A tryptophan on a strand of the target, a bacterial DUF5615 domain-containing protein, marks the site addressed here by a 77-residue minibinder. All structures and binding effects are model predictions, and experiments might show otherwise.

Target sequence: MPPKLHLNEHLSPRLAGQLRQYGFDVTSTVEMNMIAVADDEQFAFAVSEQRAIVTINFSDFVALHQGYLADGQGHWGIILSTEESTATLRRRLLRLLNTLSGDNLKNQIRWLNEFK

Starting binder sequence: MDIKKFVEDHEALREVRQEIRELFANGEFTSEAALKQFFKVEAAVRKIMPGMGEREARRLTNSVMLFLAKDGAKYEQ

A model of the two together, with the target as the first chain:
């Protein structure tokens, strides 16, 4: 089973739509009007739906990862990226989605640039 | 803030920059390596800016890490 994704607010809702056109399960903070929602609440949403979160916000989500694991809570993955064009992000995310399962991402932080 | 100048002005950050460049050049900038470098950036920022509030320090750390990763990617083969 490919991972289910949630795109954080710095990633284009167009990217979410494009990934869905390829048949993957993707939600977006921007599409859901959650931009005003704090990062911890966005992460909790992603966890509740068994989604890996995709973000450029290393610091806040690394901290959330550490907190979740310290409290004995699990999550479904954090995918960290630099700021890139939508085309580059799509290519890398499609590579990731075709390479990993949701179980491979469970409780992991992955650097998207590995999936060139 | 000018993140490039901030990095240039502080030896600890220039050292992380060099390490990240080498990791990219050698094809070794894995997820594990990226996290290790992130924690080095975090430690450096806390040392350079010890009076900075937690939220502001996290934002600065993130900006520095993004800059260094983009910079290092130029050296990837």
């Amino acid at each position: 089973m490919p991972p289910k994704l949630h795109l954080n607010e710095h990633l284009s809702p167009r990217l979410a739509g494009q990934l869905r056109q390829y048949g993957f399960d993707v939600t977006s903070t921007v599409e859901m009007n959650m931009i005003a929602v704090a990062d911890d609440e966005q992460f909790a949403f992603a966890v509740s739906e068994q989604r890996a979160i995709v973000t450029i916000n290393f610091s806040d989500f690394v901290a959330l990862h550490q907190g979740y694991l310290a409290d004995g809570q699990g999550h479904w993955g954090i995918i960290l990226s630099t700021e890139e064009s939508t085309a580059t992000l799509r290519r890398r995310l499609l590579r990731l989605l075709n390479t990993l399962s949701g179980d491979n991402l469970k409780n992991q932080i992955r650097w998207l640039n590995e999936f060139k | 803030m000018d993140i490039k100048k901030f990095v240039e002005d502080h030896e600890a950050l220039r050292e992380v920059r060099q390490e990240i460049r080498e990791l990219f050049a050698n094809g070794e900038f894995t997820s594990e390596a990226a996290l290790k470098q992130f924690f080095k950036v975090e430690a450096a920022v806390r040392k350079i800016m010890p009076g900075m509030g937690e939220r502001e320090a996290r934002r600065l750390t993130n900006s520095v890490m993004l800059f260094l990763a983009k910079d290092g990617a130029k050296y990837e083969q």

The target's Trp111, Phe58, Val62 and Ile109 offer nonpolar surface, while its Ser59, Asp60, Glu114 and Lys116 offer polar partners. The binder meets them mainly through helices 3 and 4. Each mutant is made from, and compared with, the best binder so far, called the baseline.

## Mutant 1

Changing alanine 34 to valine in helix 3 raises predicted affinity sharply. Alanine touches only the target's Trp111, whereas valine also reaches its Phe58. The two added methyl groups probably fill space beside these aromatic rings, outweighing a lost contact between binder Leu35 and target Val62. This mutant becomes the baseline.

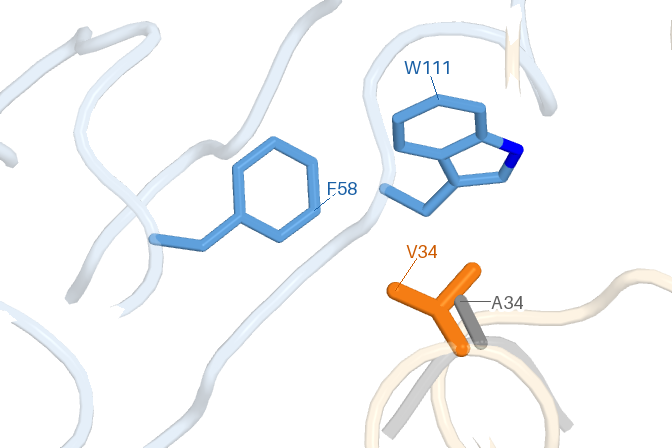
Alanine 34 to valine beside target Phe58 and Trp111, with the old side chain gray, the new one orange and target residues blue. Dashes in these pictures mark polar contacts in a single prediction; some don't hold up in repeat predictions, and the text doesn't count them.

## Mutant 2

With leucine 35 to methionine in helix 3 and alanine 69 to valine in helix 4, the binder ranks far worse. Methionine keeps target Ile109 and adds Val62, and valine sits more firmly against target Thr82 and Trp111. Binder Lys70, however, loses target Thr82 and a salt bridge to Glu84. Neither mutation can be blamed individually.

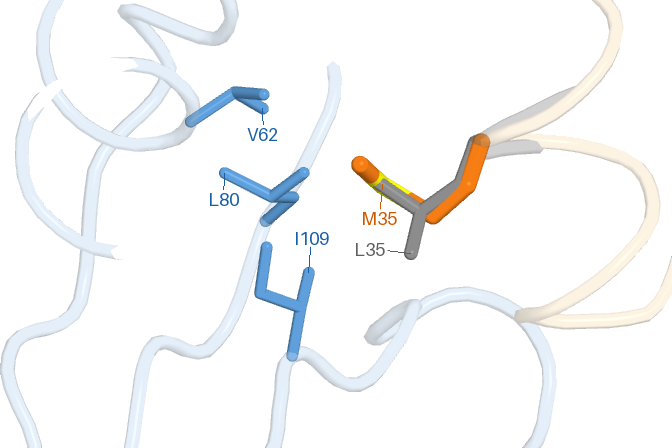
Leucine 35 to methionine, with target Val62, Leu80 and Ile109.

## Mutant 3

Arginine 58 to lysine, in helix 4, leaves predicted affinity about the same. Both residues lie against target Ser59, form a backbone hydrogen bond with it and make a salt bridge to target Asp60. One long, positive side chain appears to stand in for the other. The baseline keeps arginine.

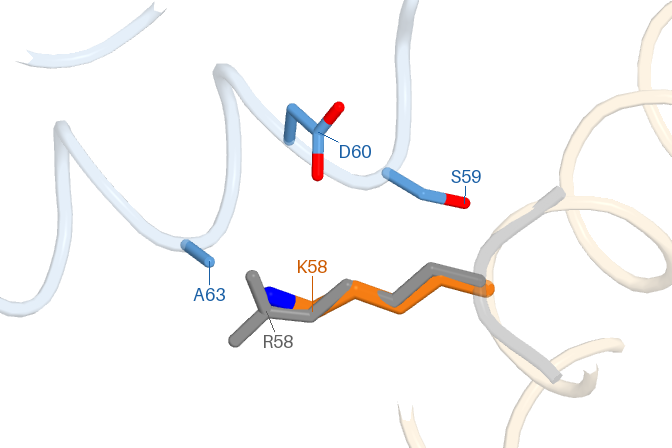
Arginine 58 to lysine, with target Ser59, Asp60 and Ala63.

## Mutant 4

Pairing phenylalanine 39 to leucine in helix 3 with asparagine 62 to glutamine in helix 4 makes predicted affinity fall steeply. The phenyl ring covers target Val62 and Gln66, but leucine only grazes Gln66. Glutamine keeps the hydrogen bonds to the target backbone at Ile56, Phe58 and Ser59. Elsewhere, binder Ser31 and Leu35 gain contacts and Lys70 loses its salt bridge. Reduced nonpolar cover, strain from the longer amide, or both could be responsible.

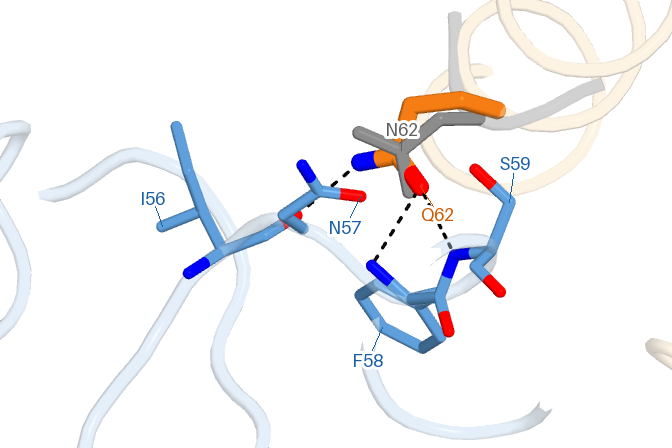
Asparagine 62 to glutamine, with target Ile56, Asn57, Phe58 and Ser59.

## Mutant 5

Serine 31 to tryptophan, in helix 3, ranks far worse. Serine nestles against target Arg110 and hydrogen bonds to Glu114 and the backbone of Trp111. The tryptophan mutant cannot be placed reliably, so its contacts are unknown. A bulky indole plausibly does not fit where a small hydroxyl approaches the target's main chain.

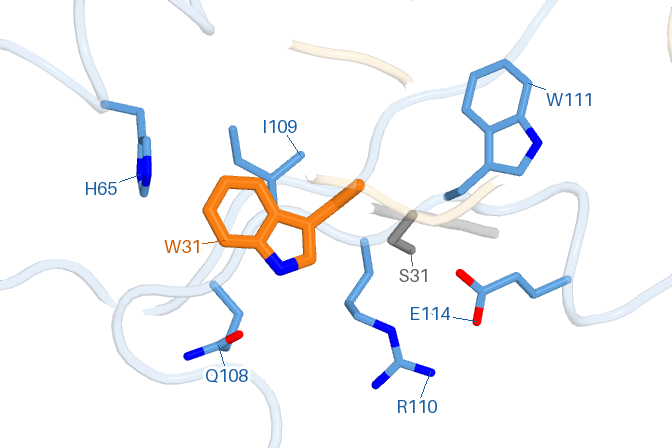
Serine 31 to tryptophan, with target His65, Gln108, Ile109, Arg110, Trp111 and Glu114.

## Mutant 6

Leucine 35 to isoleucine and arginine 58 to leucine together cause a large fall in predicted affinity. Isoleucine preserves the contact with target Ile109. Leucine at 58 stays against target Ser59 but cannot pair with Asp60. A nonpolar group beside that carboxylate may be costly, although this pair does not separate its effect from the altered branching at 35.

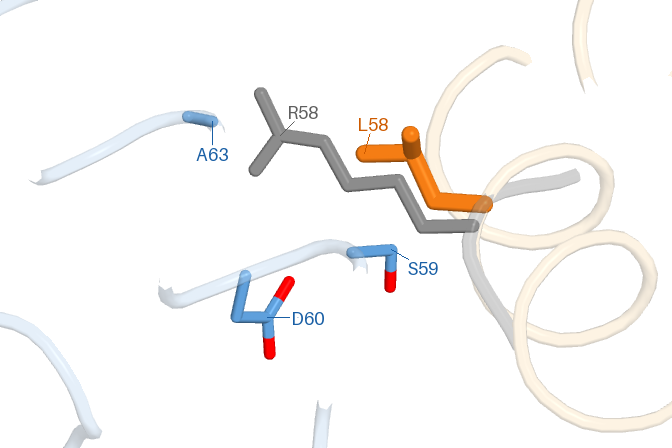
Arginine 58 to leucine, with target Ser59, Asp60 and Ala63.

## Mutant 7

A binder carrying serine 31 to histidine and, in helix 4, methionine 65 to isoleucine ranks far worse. Histidine still bonds to target Glu114 and touches Arg110 and Trp111, but the hydrogen bond to the Trp111 backbone disappears. Isoleucine, like methionine, meets target Phe58. The missing bond is a plausible cause, though the shape of isoleucine may also contribute.

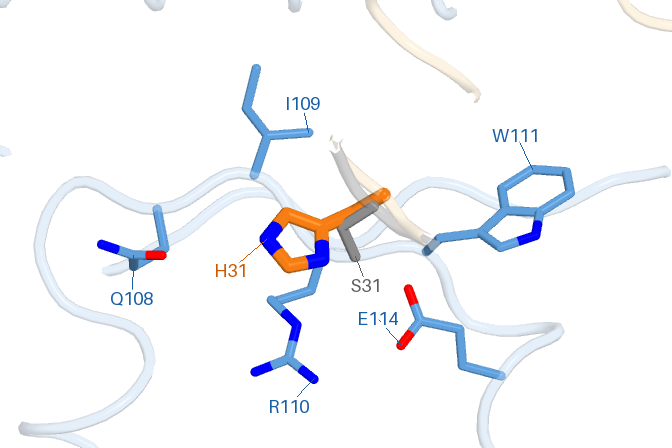
Serine 31 to histidine, with target Gln108, Ile109, Arg110, Trp111 and Glu114.

## Mutant 8

When arginine 58 to leucine is made alone, predicted affinity falls sharply. The contacts with target Ser59 survive and the salt bridge to Asp60 goes. This mutation is therefore enough to account for mutant 6. The penalty need not come from lost charge alone, since leucine may shield these polar target residues from water while offering no side-chain hydrogen bond in return.

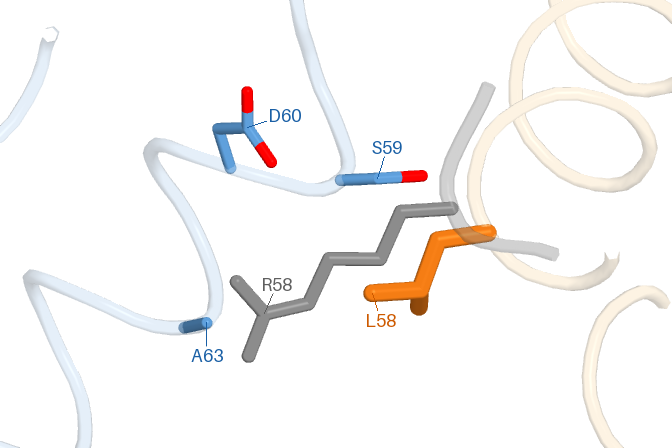
Arginine 58 to leucine, beside Ser59, Asp60 and Ala63 of the target.

## Mutant 9

Phenylalanine 39 to tryptophan, combined with leucine 66 to isoleucine in helix 4, ranks far worse. Tryptophan meets the same target residues as phenylalanine, Val62 and Gln66. Leucine 66 spans target Ile56, Phe58 and Thr82, whereas isoleucine reaches only Phe58, and binder Lys70 loses its salt bridge. Branching closer to the backbone may spoil the fit at 66, but a cost from the larger ring cannot be excluded.

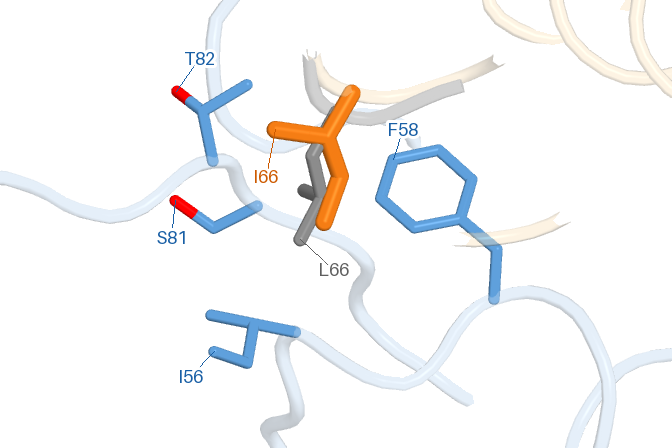
Leucine 66 to isoleucine, with target Ile56, Phe58, Ser81 and Thr82.

## Mutant 10

On mutating asparagine 62 to aspartate, predicted affinity falls. Aspartate keeps the bonds to the target backbone at Phe58 and Ser59 and adds another to Ser59, but loses the one to Ile56. This fits the chemistry of an amide, which can donate a hydrogen bond to a backbone carbonyl where a carboxylate cannot. Binder Val34 and Lys70 also lose contacts.

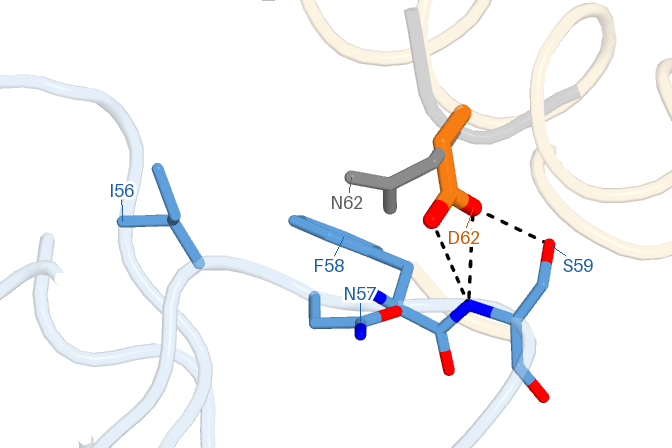
Asparagine 62 to aspartate, with target Ile56, Asn57, Phe58 and Ser59.

## Mutant 11

The combination of arginine 58 to asparagine and asparagine 62 to glutamine ranks far worse. Position 58 retains only its backbone hydrogen bond to target Ser59, and binder Lys70 loses target Thr82 and Glu84. Glutamine keeps the partners that asparagine has at 62. Its presence in mutant 4 as well suggests that the extra length is unwelcome, but neither mutant isolates it.

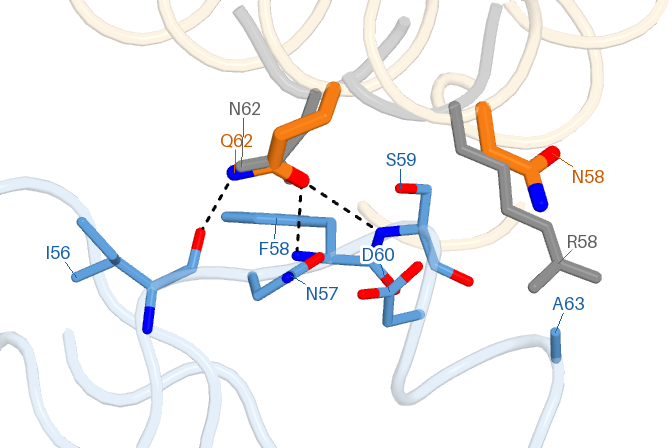
Asparagine 62 to glutamine and arginine 58 to asparagine, with target Ile56 through Asp60 and Ala63.

## Mutant 12

Leucine 35 to phenylalanine brings a steep fall in predicted affinity. The ring keeps target Ile109 and adds Val62 and His65, while binder Lys70 loses its salt bridge to target Glu84. These contacts do not readily explain so large a drop. The ring may crowd a space better suited to leucine.

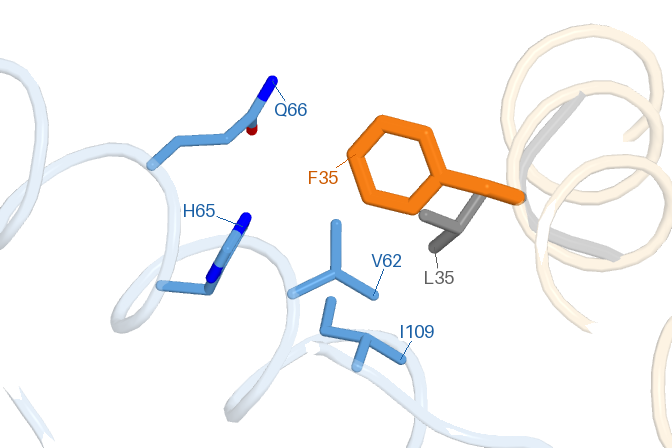
Leucine 35 to phenylalanine, with target Val62, His65, Gln66 and Ile109.

## Mutant 13

With arginine 58 to lysine and alanine 69 to leucine, the binder ranks better. Alanine only skims target Thr82 and Trp111, whereas leucine rests against both and reaches Phe58. Lysine keeps target Ser59 but here lacks the salt bridge to Asp60. Binder Val34 loses target Phe58, and binder Lys70 loses target Thr82 and Glu84.

Because lysine alone is neutral in mutant 3, the gain most likely comes from leucine filling space beside the target's aromatic rings. Both mutations join Val34 in the new baseline.

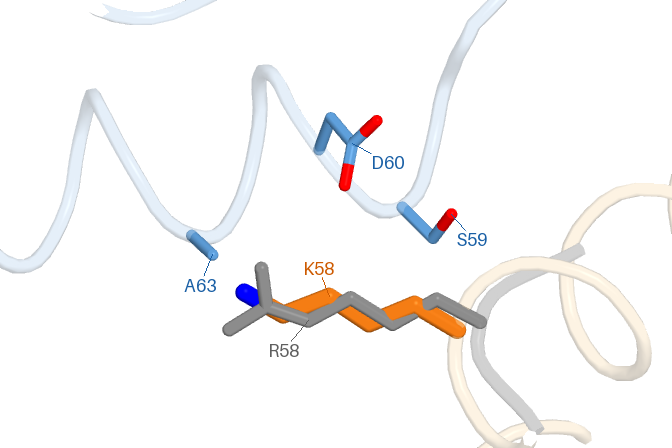
Arginine 58 to lysine, beside Ser59, Asp60 and Ala63 of the target.

## Mutant 14

Phenylalanine 29 to isoleucine, in the loop before helix 3, ranks worse. Phenylalanine leans on target Trp111, while isoleucine only brushes Trp111 and Glu114. Binder Lys58 gains a salt bridge to target Asp60 and binder Lys70 regains target Thr82, but these apparently do not make up for the lost aromatic contact.

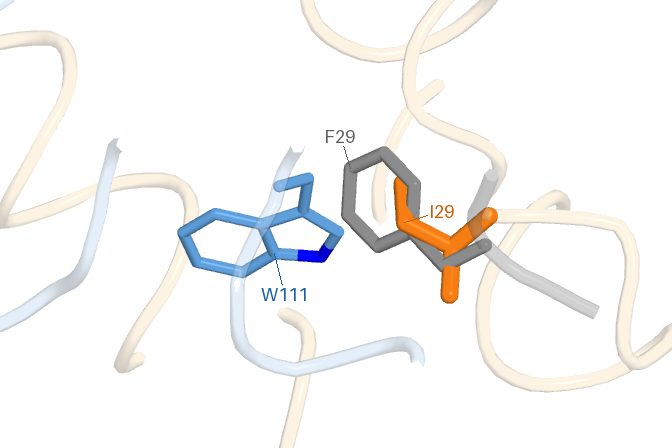
Phenylalanine 29 to isoleucine, with target Trp111.

## Mutant 15

After a change of phenylalanine 29 to tyrosine, predicted affinity is essentially unchanged. Tyrosine keeps target Trp111 and extends to Asn113 and Lys116. Binder Ser31 trades its backbone hydrogen bond with target Glu114 for a bond to the backbone of Ile109. The ring seems to be what matters, with little net contribution from the hydroxyl. The baseline keeps phenylalanine.

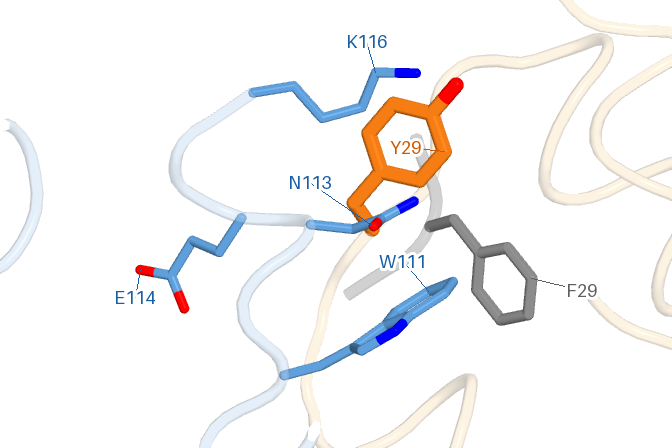
Phenylalanine 29 to tyrosine, with target Trp111, Asn113, Glu114 and Lys116.

## Mutant 16

Mutating phenylalanine 38 to methionine in helix 3 lowers predicted affinity. Methionine still touches target Ser59 and Val62 but no longer meets Phe58. A slender, flexible chain probably cannot replace the broad, rigid surface that the ring presents to this aromatic neighbor.

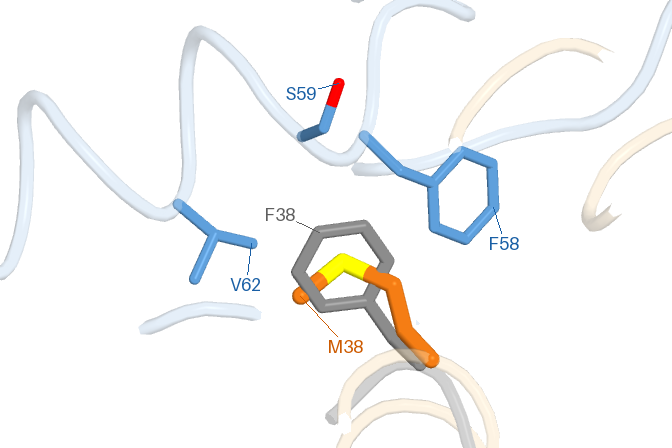
Phenylalanine 38 to methionine, with target Phe58, Ser59 and Val62.

## Mutant 17

Glutamate 76 to phenylalanine, in the binder's C-terminal loop, ranks worse. Glutamate lies along target Lys116 and forms a salt bridge with it, whereas phenylalanine finds no lasting partner. The mutation likely gives up a useful charge pair and leaves a nonpolar ring with nothing on the target to cover.

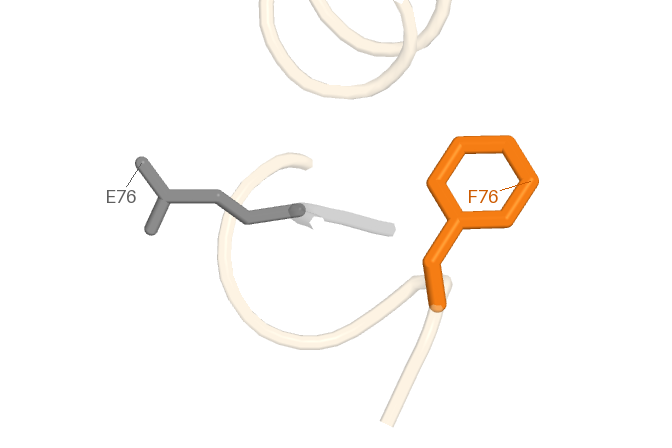
Glutamate 76 to phenylalanine, with the old binder overlaid on the new pose and no target residue near enough to draw.

## Mutant 18

When phenylalanine 24 to leucine in helix 2 accompanies phenylalanine 38 to serine, predicted affinity falls greatly. Neither new residue keeps a stable hold on the target: position 24 leaves Trp111, and position 38 leaves Phe58, Ser59 and Val62. Binder Leu35 picks up target Val62, but binder Lys58 loses its backbone hydrogen bond. Mutant 16 suggests that removing the ring at 38 contributes, while the share of position 24 is unresolved.

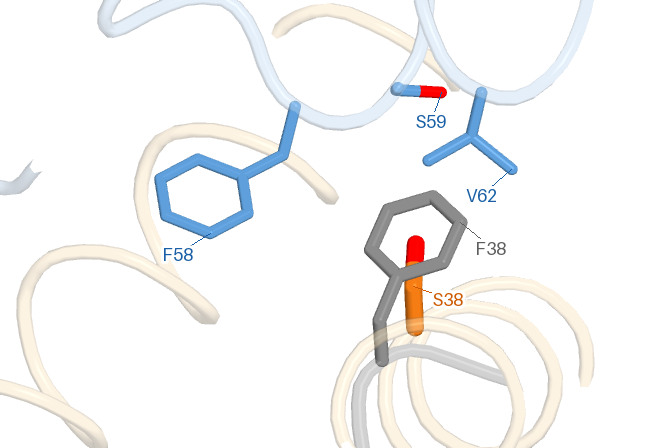
Phenylalanine 38 to serine, with target Phe58, Ser59 and Val62.

## Mutant 19

Lysine 58 to asparagine ranks about level with the baseline, which keeps lysine. Both residues touch target Ser59 and form the backbone hydrogen bond to it. Set beside the leucine result, this suggests that the position needs polarity more than positive charge. It also points toward glutamine 62 as the liability in mutant 11, although the baselines differ.

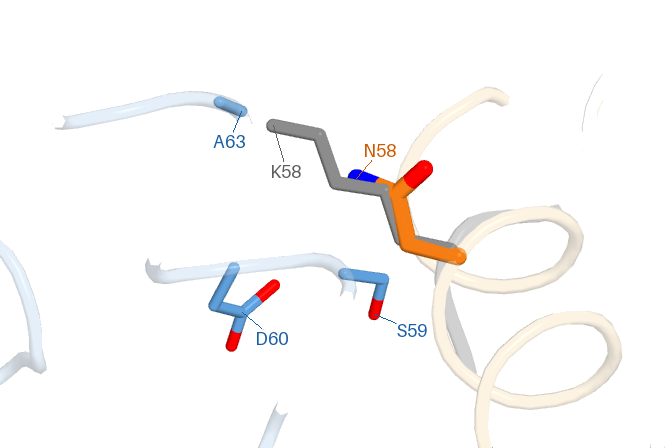
Lysine 58 to asparagine, with target Ser59, Asp60 and Ala63.

## Overall comparison

The best design is mutant 13, which carries alanine 34 to valine, arginine 58 to lysine and alanine 69 to leucine. It ranks far better than the starting binder, and its interface is predicted with confidence.

Final binder sequence: MDIKKFVEDHEALREVRQEIRELFANGEFTSEAVLKQFFKVEAAVRKIMPGMGEREAKRLTNSVMLFLLKDGAKYEQ

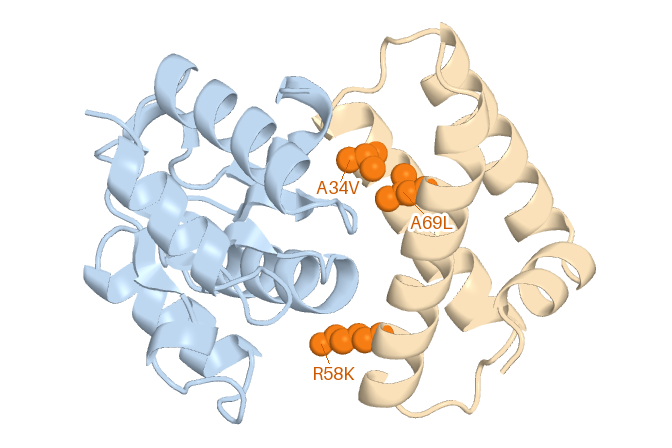
The whole final complex, with the target pale blue, the binder pale orange and the side chains that differ from the start as orange spheres.

## What the target favors

The predictions favor close nonpolar cover of the target's Phe58 and Trp111. Valine at binder position 34 and, most likely, leucine at 69 supply it better than alanine. Aromatic rings are preferred at 29, where phenylalanine and tyrosine serve about equally, and at 38. Binder Phe24, Met65 and Leu66 add to this cover, and binder Phe39 lies over target Val62 and Gln66. These four are changed only in pairs, all unfavorable, so keeping them is prudent although their separate roles are uncertain.

Around this core, the predictions favor well-fitted polar groups on the binder: a small serine at 31 and an asparagine at 62 to hydrogen bond with the target backbone, and a glutamate at 76 facing target Lys116. Position 58 appears to need a polar side chain, with the salt bridge to target Asp60 dispensable.

The changes to avoid are leucine at 58, a bulky ring at 31 or 35, phenylalanine at 76, aspartate and probably glutamine at 62, and loss of the rings at 29 and 38. Touching more target residues does not by itself raise predicted affinity. Added bulk seems to help where a small side chain leaves room beside the target's two aromatic residues.